Reviewing a minibinder against a Halomarina HTH domain-containing protein

A valine near the start of a helix is the landmark of this site, lying between an exposed strand and a proline-containing helical stretch. The target is an HTH domain-containing protein from an unclassified Halomarina, possibly just one domain of it, and the binder is a helical protein of 86 residues. All structures and changes in binding described here come from computation, and none has been checked by measurement.

Target sequence: MTDSAHSETVELYVRSLTASERQVRLDETLDRLARLEAAGELDDVTVHVWGEGVCLSGPAAETPVGRDIRGTVDEFREWAASSDVDLVGFERREARSMLTDECHENLRLPALALAHRTDGDLAFVAPCADGDGCRSVGDHLDSLEGAGEDPEHSSTTAKVSIRAD

Starting binder: SEEYIFFMLEQIINAVNFVAEKLGKKKGGKLSKEYLEELFEESGGDLEKLKKVVKEYFEEVVKEMKKSGKKFDLSKYEKNLKELEN

This is the structural model for those sequences.
């Protein structure tokens, strides 16, 4: 692949919200991603809707949706391990189905998660943390927008290589 | 199993209701889990009726989403719907 044929894509993952959870942060995030896409900084933006969590075992874990979400989480975990960071907001808990009234173990998902792919490869997942601190979805968007005003050498992300059209 | 079917329906409803809300649909234009429970009881446990109601709702919301230009990806929930049809 030549340097002129790369792609930068973002997948935003949104947890289904309860009635009292704030919507403003999601709308703001969607607007920021739309602007980045319109400016040509991102070649594609996809918004996926998750449930509140993903079941780790049992019938719900084996539905097509359950398998799909677990596969995505596994991919994120592999990226985090290879990058020496921890995913943030993925917590084990008990959950109860309203339709079946059954309690089961699941993995709570963060309210927002973002996967950034360069040439199809997972380059970054938010939110995550290392010894220096936490990096949220908003922090990653700040980086893409250049709002951090970092020195040019710290801009090893595709953002610095992006034309200033 | 019946339990498996309920999980698939619940997963679809949660996602589709989220999208419907983003499209501006009012409470009456969204599918409540409570309504589905009532329908199941009143029908004597008719799962095929629940599947039909949820499928029709999904299709309505996707159609409205396409008209609005919103870019929510619901493709994983289509897989649940397909499995519900066997």
């Amino acid at each position: 692949m030549t340097d002129s044929a790369h792609s930068e894509t973002v997948e935003l993952y949104v947890r289904s919200l309860t009635a009292s959870e704030r919507q403003v942060r999601l709308d703001e995030t969607l607007d920021r991603l739309a602007r980045l896409e319109a400016a040509g900084e991102l070649d594609d933006v996809t918004v996926h809707v998750w449930g509140e969590g993903v079941c780790l075992s049992g019938p719900a874990a084996e539905t097509p949706v359950g398998r799909d979400i677990r596969g995505t989480v596994d991919e994120f975990r592999e990226w985090a391990a290879s990058s020496d960071v921890d995913l943030v907001g993925f917590e084990r808990r008990e959950a109860r189905s309203m339709l079946t009234d059954e309690c089961h173990e699941n993995l709570r998902l963060p309210a927002l998660a973002l996967a950034h792919r360069t040439d199809g490869d997972l380059a970054f997942v938010a939110p995550c943390a290392d010894g220096d601190g936490c990096r949220s979805v908003g922090d990653h968007l700040d980086s893409l927008e250049g709002a951090g005003e970092d020195p040019e050498h710290s801009s090893t992300t595709a953002k610095v290589s992006i034309r200033a059209d | 199993s019946e339990e498996y079917i309920f999980f698939m329906l619940e997963q679809i409803i949660n996602a589709v209701n989220f999208v419907a809300e983003k499209l501006g649909k009012k409470k009456g234009g969204k599918l409540s889990k409570e309504y589905l429970e009532e329908l199941f009881e009143e029908s004597g446990g008719d799962l095929e009726k629940l599947k039909k109601v949820v499928k029709e709702y999904f299709e309505e919301v996707v159609k409205e989403m396409k008209k609005s230009g919103k870019k929510f990806d619901l493709s994983k929930y289509e897989k649940n719907l397909k499995e519900l049809e066997n």

The binder's first helix runs past target P59, T63, V49 and L26. Its loop around F72 follows the target strand from T46 to V49, and its fourth helix covers the landmark valine, V65. A script chooses the mutations, always in the binder, and each round is compared with the current lead, initially the starting design.

Round 1 tests F18L+F72Y. Binder F18 rests against target V14, L26 and V49, and F72 against V47. The modelled interaction gets much weaker. No reliable pose emerges, leaving it unclear whether the smaller leucine or the added hydroxyl is responsible.

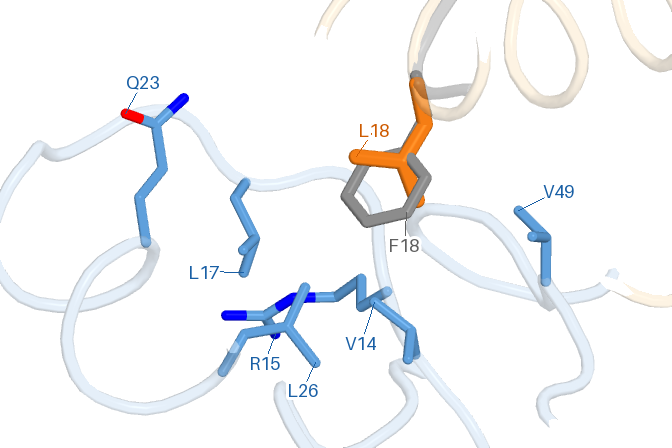
F18L near target V14, L26 and V49, with the old side chain gray, the new one orange and target residues blue. In every panel, a dashed line is a polar contact in that particular model; some don't hold up in repeat predictions, and the text doesn't count them.

Round 2 brings E3H+Y77M. Binder E3 touches target P59 and T100 near the like-charged E102, while Y77 contacts V49 and V65 and hydrogen-bonds to the V49 backbone. The pair scores far below the current lead. Its placement is uncertain, but methionine cannot supply tyrosine's hydroxyl, a plausible cost.

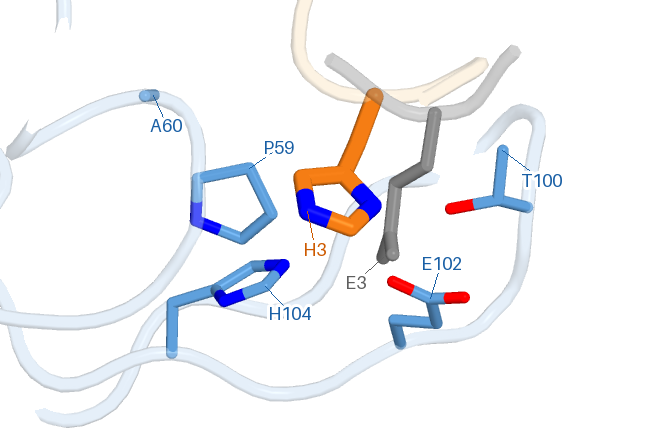
E3H beside target P59, T100 and E102.

In round 3, F72K+D73S alters the loop, where F72 covers target V47 and D73 touches T46 and H48 while pairing backbones with V47. This is predicted to weaken binding greatly. The model finds no dependable pose; a charged lysine may be a poor cover for the nonpolar valine.

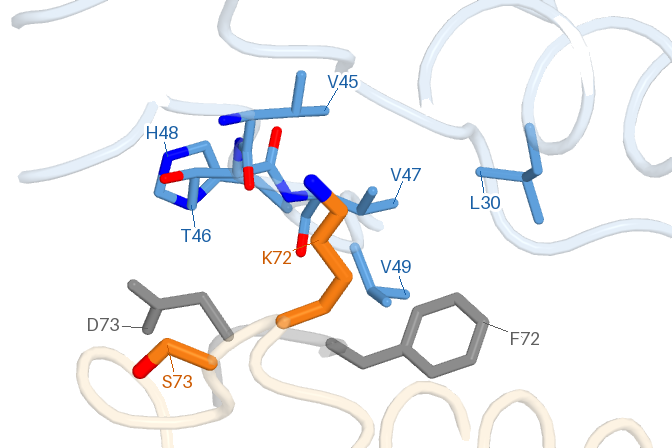
F72K+D73S, overlaid on the earlier design's pose, beside target T46, V47 and H48.

Round 4 is Y4R+Y77S. Binder Y4 lies against target P59, E62 and T63 and hydrogen-bonds to the E62 backbone, while Y77 bridges V49 and V65. The variant scores far below the current lead. The binder shifts: R4 keeps P59 and T63 but lacks the hydrogen bond, S77 only grazes distant A164, and Q11 leaves T63. Removing both rings probably loosens the fit.

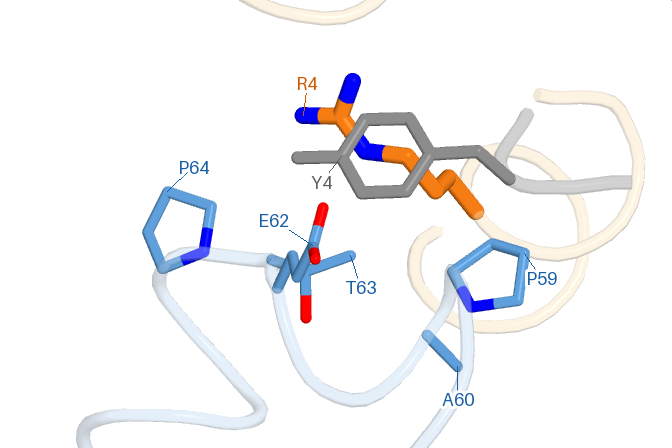
Y4R among target P59, E62 and T63.

Round 5 combines N14K+E37I. Binder N14 brushes target S16, and E37 rests on L99. Predicted binding is much weaker. Neither new side chain holds a lasting contact, though such small losses hardly explain so large a drop.

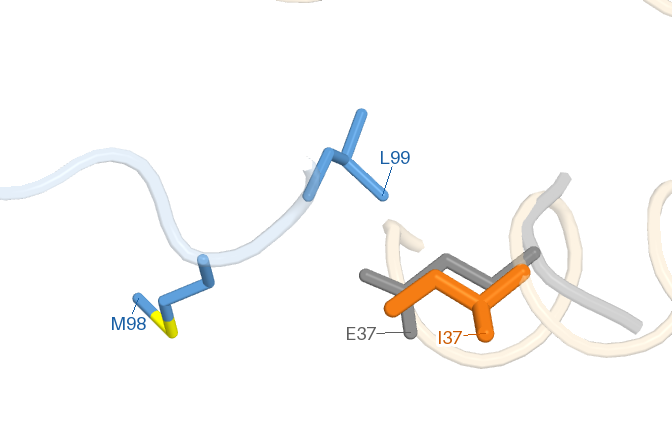
E37I near target M98 and L99.

Round 6 tries F18V+K70I. F18 spans target V14, L26 and V49, whereas K70 has no persistent partner. The modelled interaction gets stronger, and this becomes the current lead. V18 touches L17 and V49, I70 stays free, and binder K22 loses its contact with L26. A compact, branched side chain may sit more easily here than a ring, although either mutation could supply the gain.

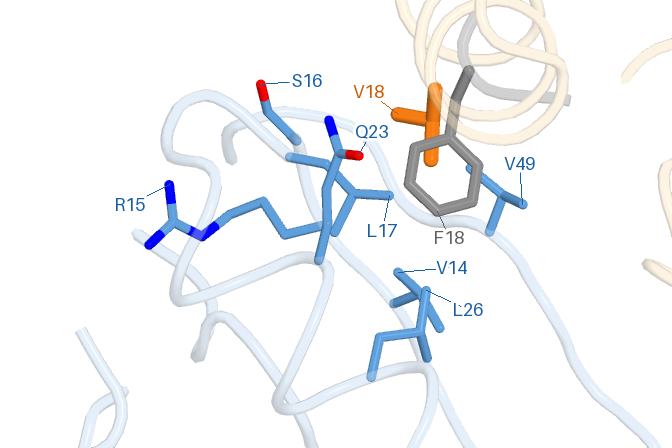
F18V among target V14, L17, L26 and V49.

Round 7 makes Y4W+E83L, replacing the tyrosine bonded to the target's E62 backbone and a glutamate resting on P64. The design is predicted to bind far more weakly. No trustworthy pose results. Tryptophan is bulkier and places its hydrogen-bond donor differently, which may not suit this spot.

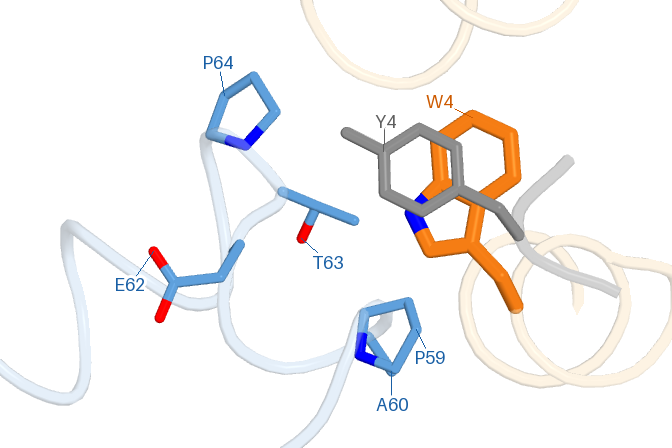
Y4W beside target P59, E62 and T63.

Round 8 pairs Y4F+D73P. Y4 meets target P59, E62 and T63, and D73 pairs with the V47 backbone. The result scores far below the current lead. The pose is unresolved, but both mutations remove a possible hydrogen-bond donor: phenylalanine lacks the hydroxyl, and proline lacks the backbone NH.

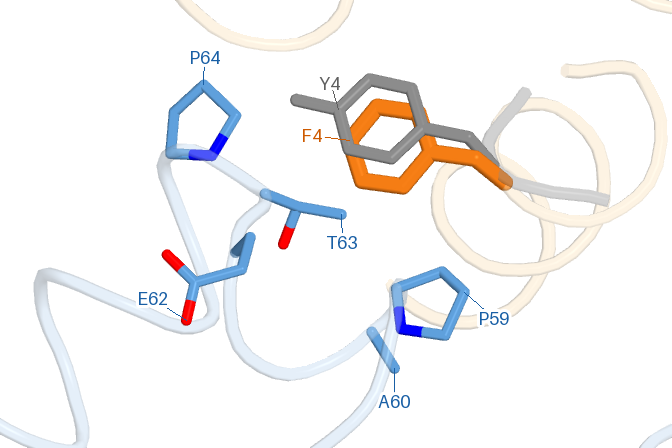
Y4F, overlaid on the earlier design's pose, beside target P59, E62 and T63.

In round 9, M8L+E83M changes the residues touching target T63 and P64, respectively. The modelled interaction gets much weaker. Both replacements keep those partners, and binder E37 loses target M98, so the contacts offer little explanation.

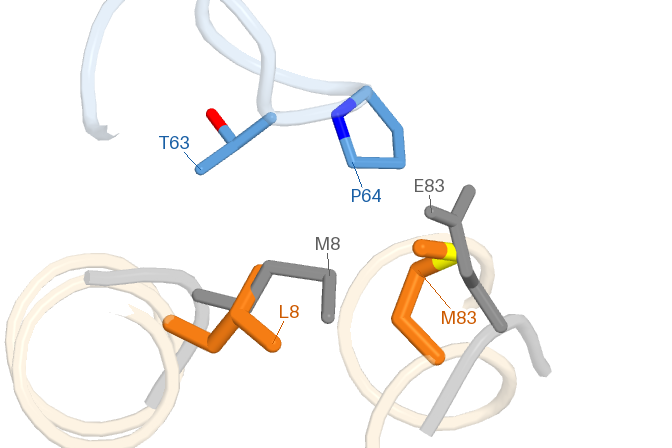
M8L+E83M next to target T63 and P64.

Round 10 introduces Q11M+K33A. Binder Q11 hydrogen-bonds to target T63 and the A60 backbone and touches V65, while K33 leans on M98. The pair is predicted to weaken binding sharply. M11 still touches T63 and V65 but makes neither hydrogen bond, A33 has no lasting partner, and Y4 loses its bond to E62. Filling the space is probably insufficient without glutamine's amide.

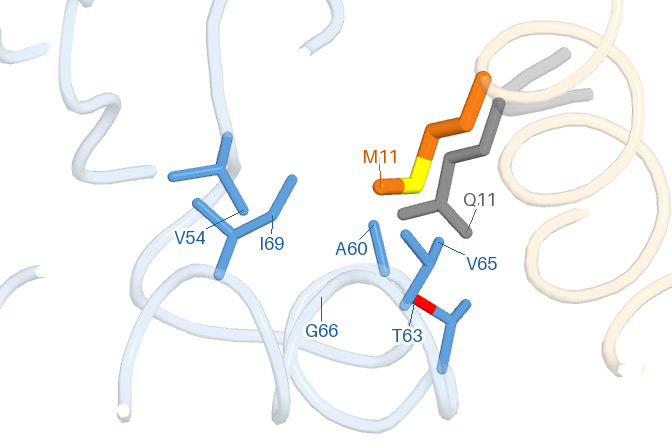
Q11M among target A60, T63 and V65.

Round 11 is E2M+N80Y. Binder E2 has no regular target contact, while N80 touches target V65 and hydrogen-bonds to its backbone. The variant scores far below the current lead. It has no reliable pose, perhaps because tyrosine is too large for asparagine's close approach to the backbone.

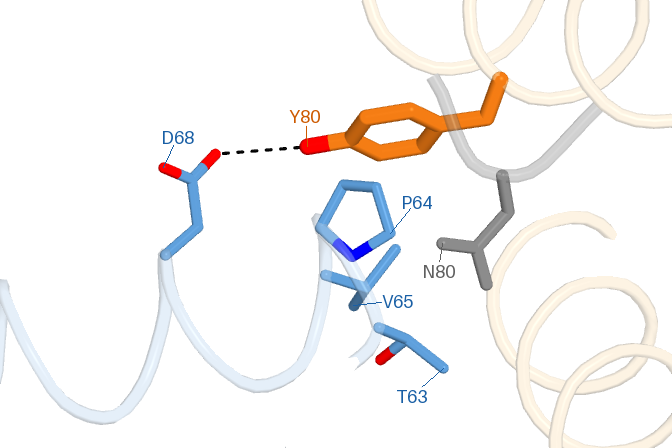
N80Y beside target P64, V65 and D68.

Round 12 tests F6L+E83Y, where F6 covers target M98 and L99, and E83 meets P64. Predicted binding is weaker. L6 only skims L99, Y83 finds no stable partner, and binder K79 loses P64. New contacts from binder E10 to S97 and E34 to M98 apparently do not make up for the reduced nonpolar coverage.

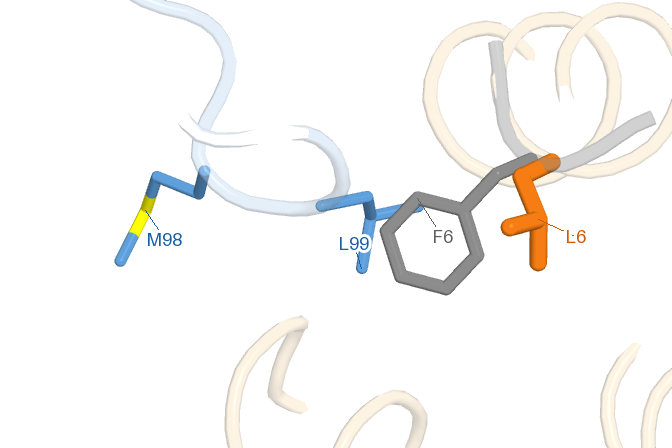
F6L against target M98 and L99.

Round 13 makes E10D+Q11Y. E10 just reaches target M98, and Q11 bonds to A60 and T63. The modelled interaction gets much weaker. D10 has no lasting contact, and Y11 bonds instead to the C55 backbone while touching A60, V65 and G66. As with methionine at position 11, the original hydrogen bonds vanish along with the Y4 bond to E62, suggesting that these interactions support one another.

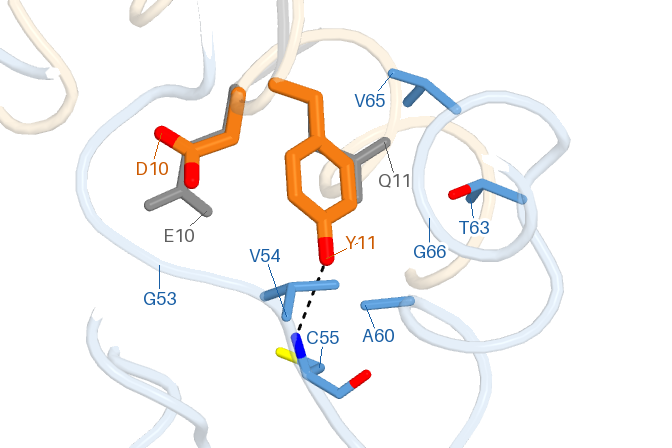
E10D+Q11Y, with target C55, A60, T63 and V65 drawn.

Round 14 applies E3A+V18T. Binder E3 sits near the like-charged target E102, and V18 touches L17 and V49. The design is predicted to bind more tightly and becomes the current lead. A3 makes no steady contact, binder T18 keeps valine's partners, and binder E21 gains contact with the target's own T18, including a backbone hydrogen bond. Relief of charge repulsion may help, as may a more polar side chain of valine's shape; their shares cannot be separated.

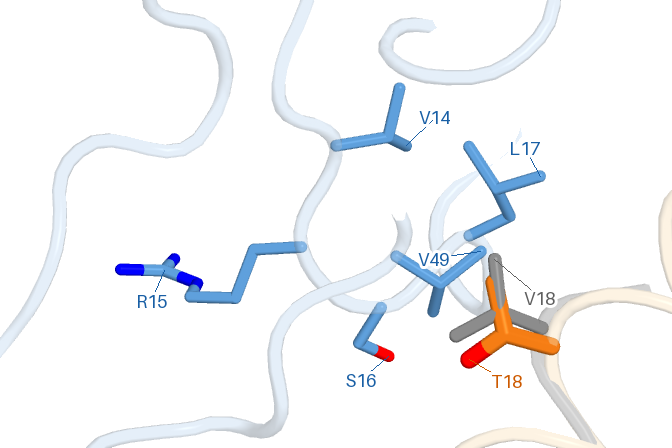
V18T near target S16, L17 and V49.

Round 15 tries N14E+K76P. N14 has no persistent partner in the current lead, while K76 touches target V65, D68 and I69 and forms a salt bridge with D68. The pair scores above the current lead and is kept. E14 reaches target G51 and hydrogen-bonds to the E52 backbone, and P76 retains V65 and D68 without the salt bridge. Binder A15 and I70 gain V49 and V47, and K71 pairs with target E37, while E21 and Y77 give up some contacts. The new hydrogen bond may contribute, and proline may steady the start of the fourth helix.

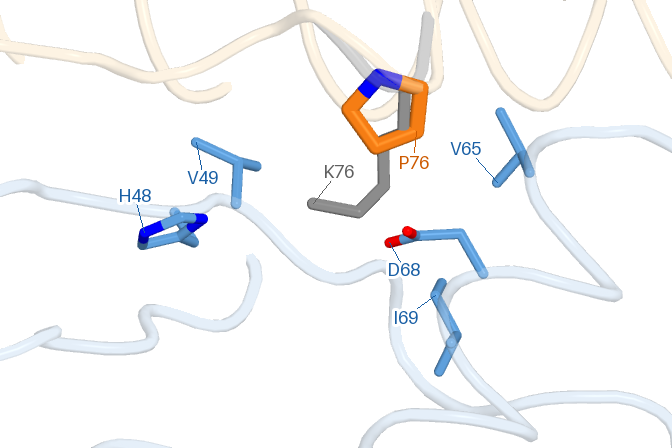
K76P beside target V65, D68 and I69.

The best design overall is the one from round 15, carrying E3A+N14E+F18T+K70I+K76P relative to the start. It scores far above the starting design, and its interface is predicted with confidence.

Final binder: SEAYIFFMLEQIIEAVNTVAEKLGKKKGGKLSKEYLEELFEESGGDLEKLKKVVKEYFEEVVKEMKKSGIKFDLSPYEKNLKELEN

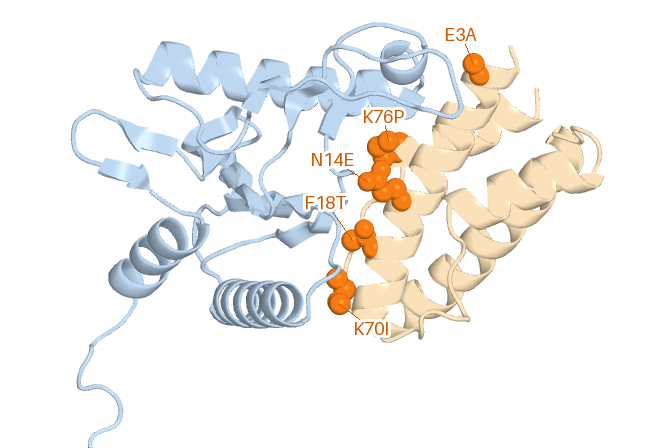
The final complex, with the target pale blue, the binder pale orange and side chains that differ from the start as orange spheres.

The predictions favor a binder that combines nonpolar coverage with well-placed hydrogen bonds to the target backbone. Around target A60 to V65, that means tyrosine at binder position 4, glutamine at 11 and asparagine at 80. Along the strand, they favor F72 over target V47 and V49, a backbone at 73 free to pair with V47, and Y77 bonding to V49 while touching V65. F6 covers target L99, and M8 and E83 meet T63 and P64. Every mutation was tested in a pair, so each individual preference remains an inference.

The modelled gains come with a small, branched residue at 18, glutamate at 14 reaching the target's E52 backbone, alanine at 3 near acidic E102, isoleucine at 70 and proline at 76. The predictions argue against trading the hydrogen-bonding side chains at 4, 11, 77 and 80 for nonpolar or bulkier ones, and against putting lysine at 72 or proline at 73.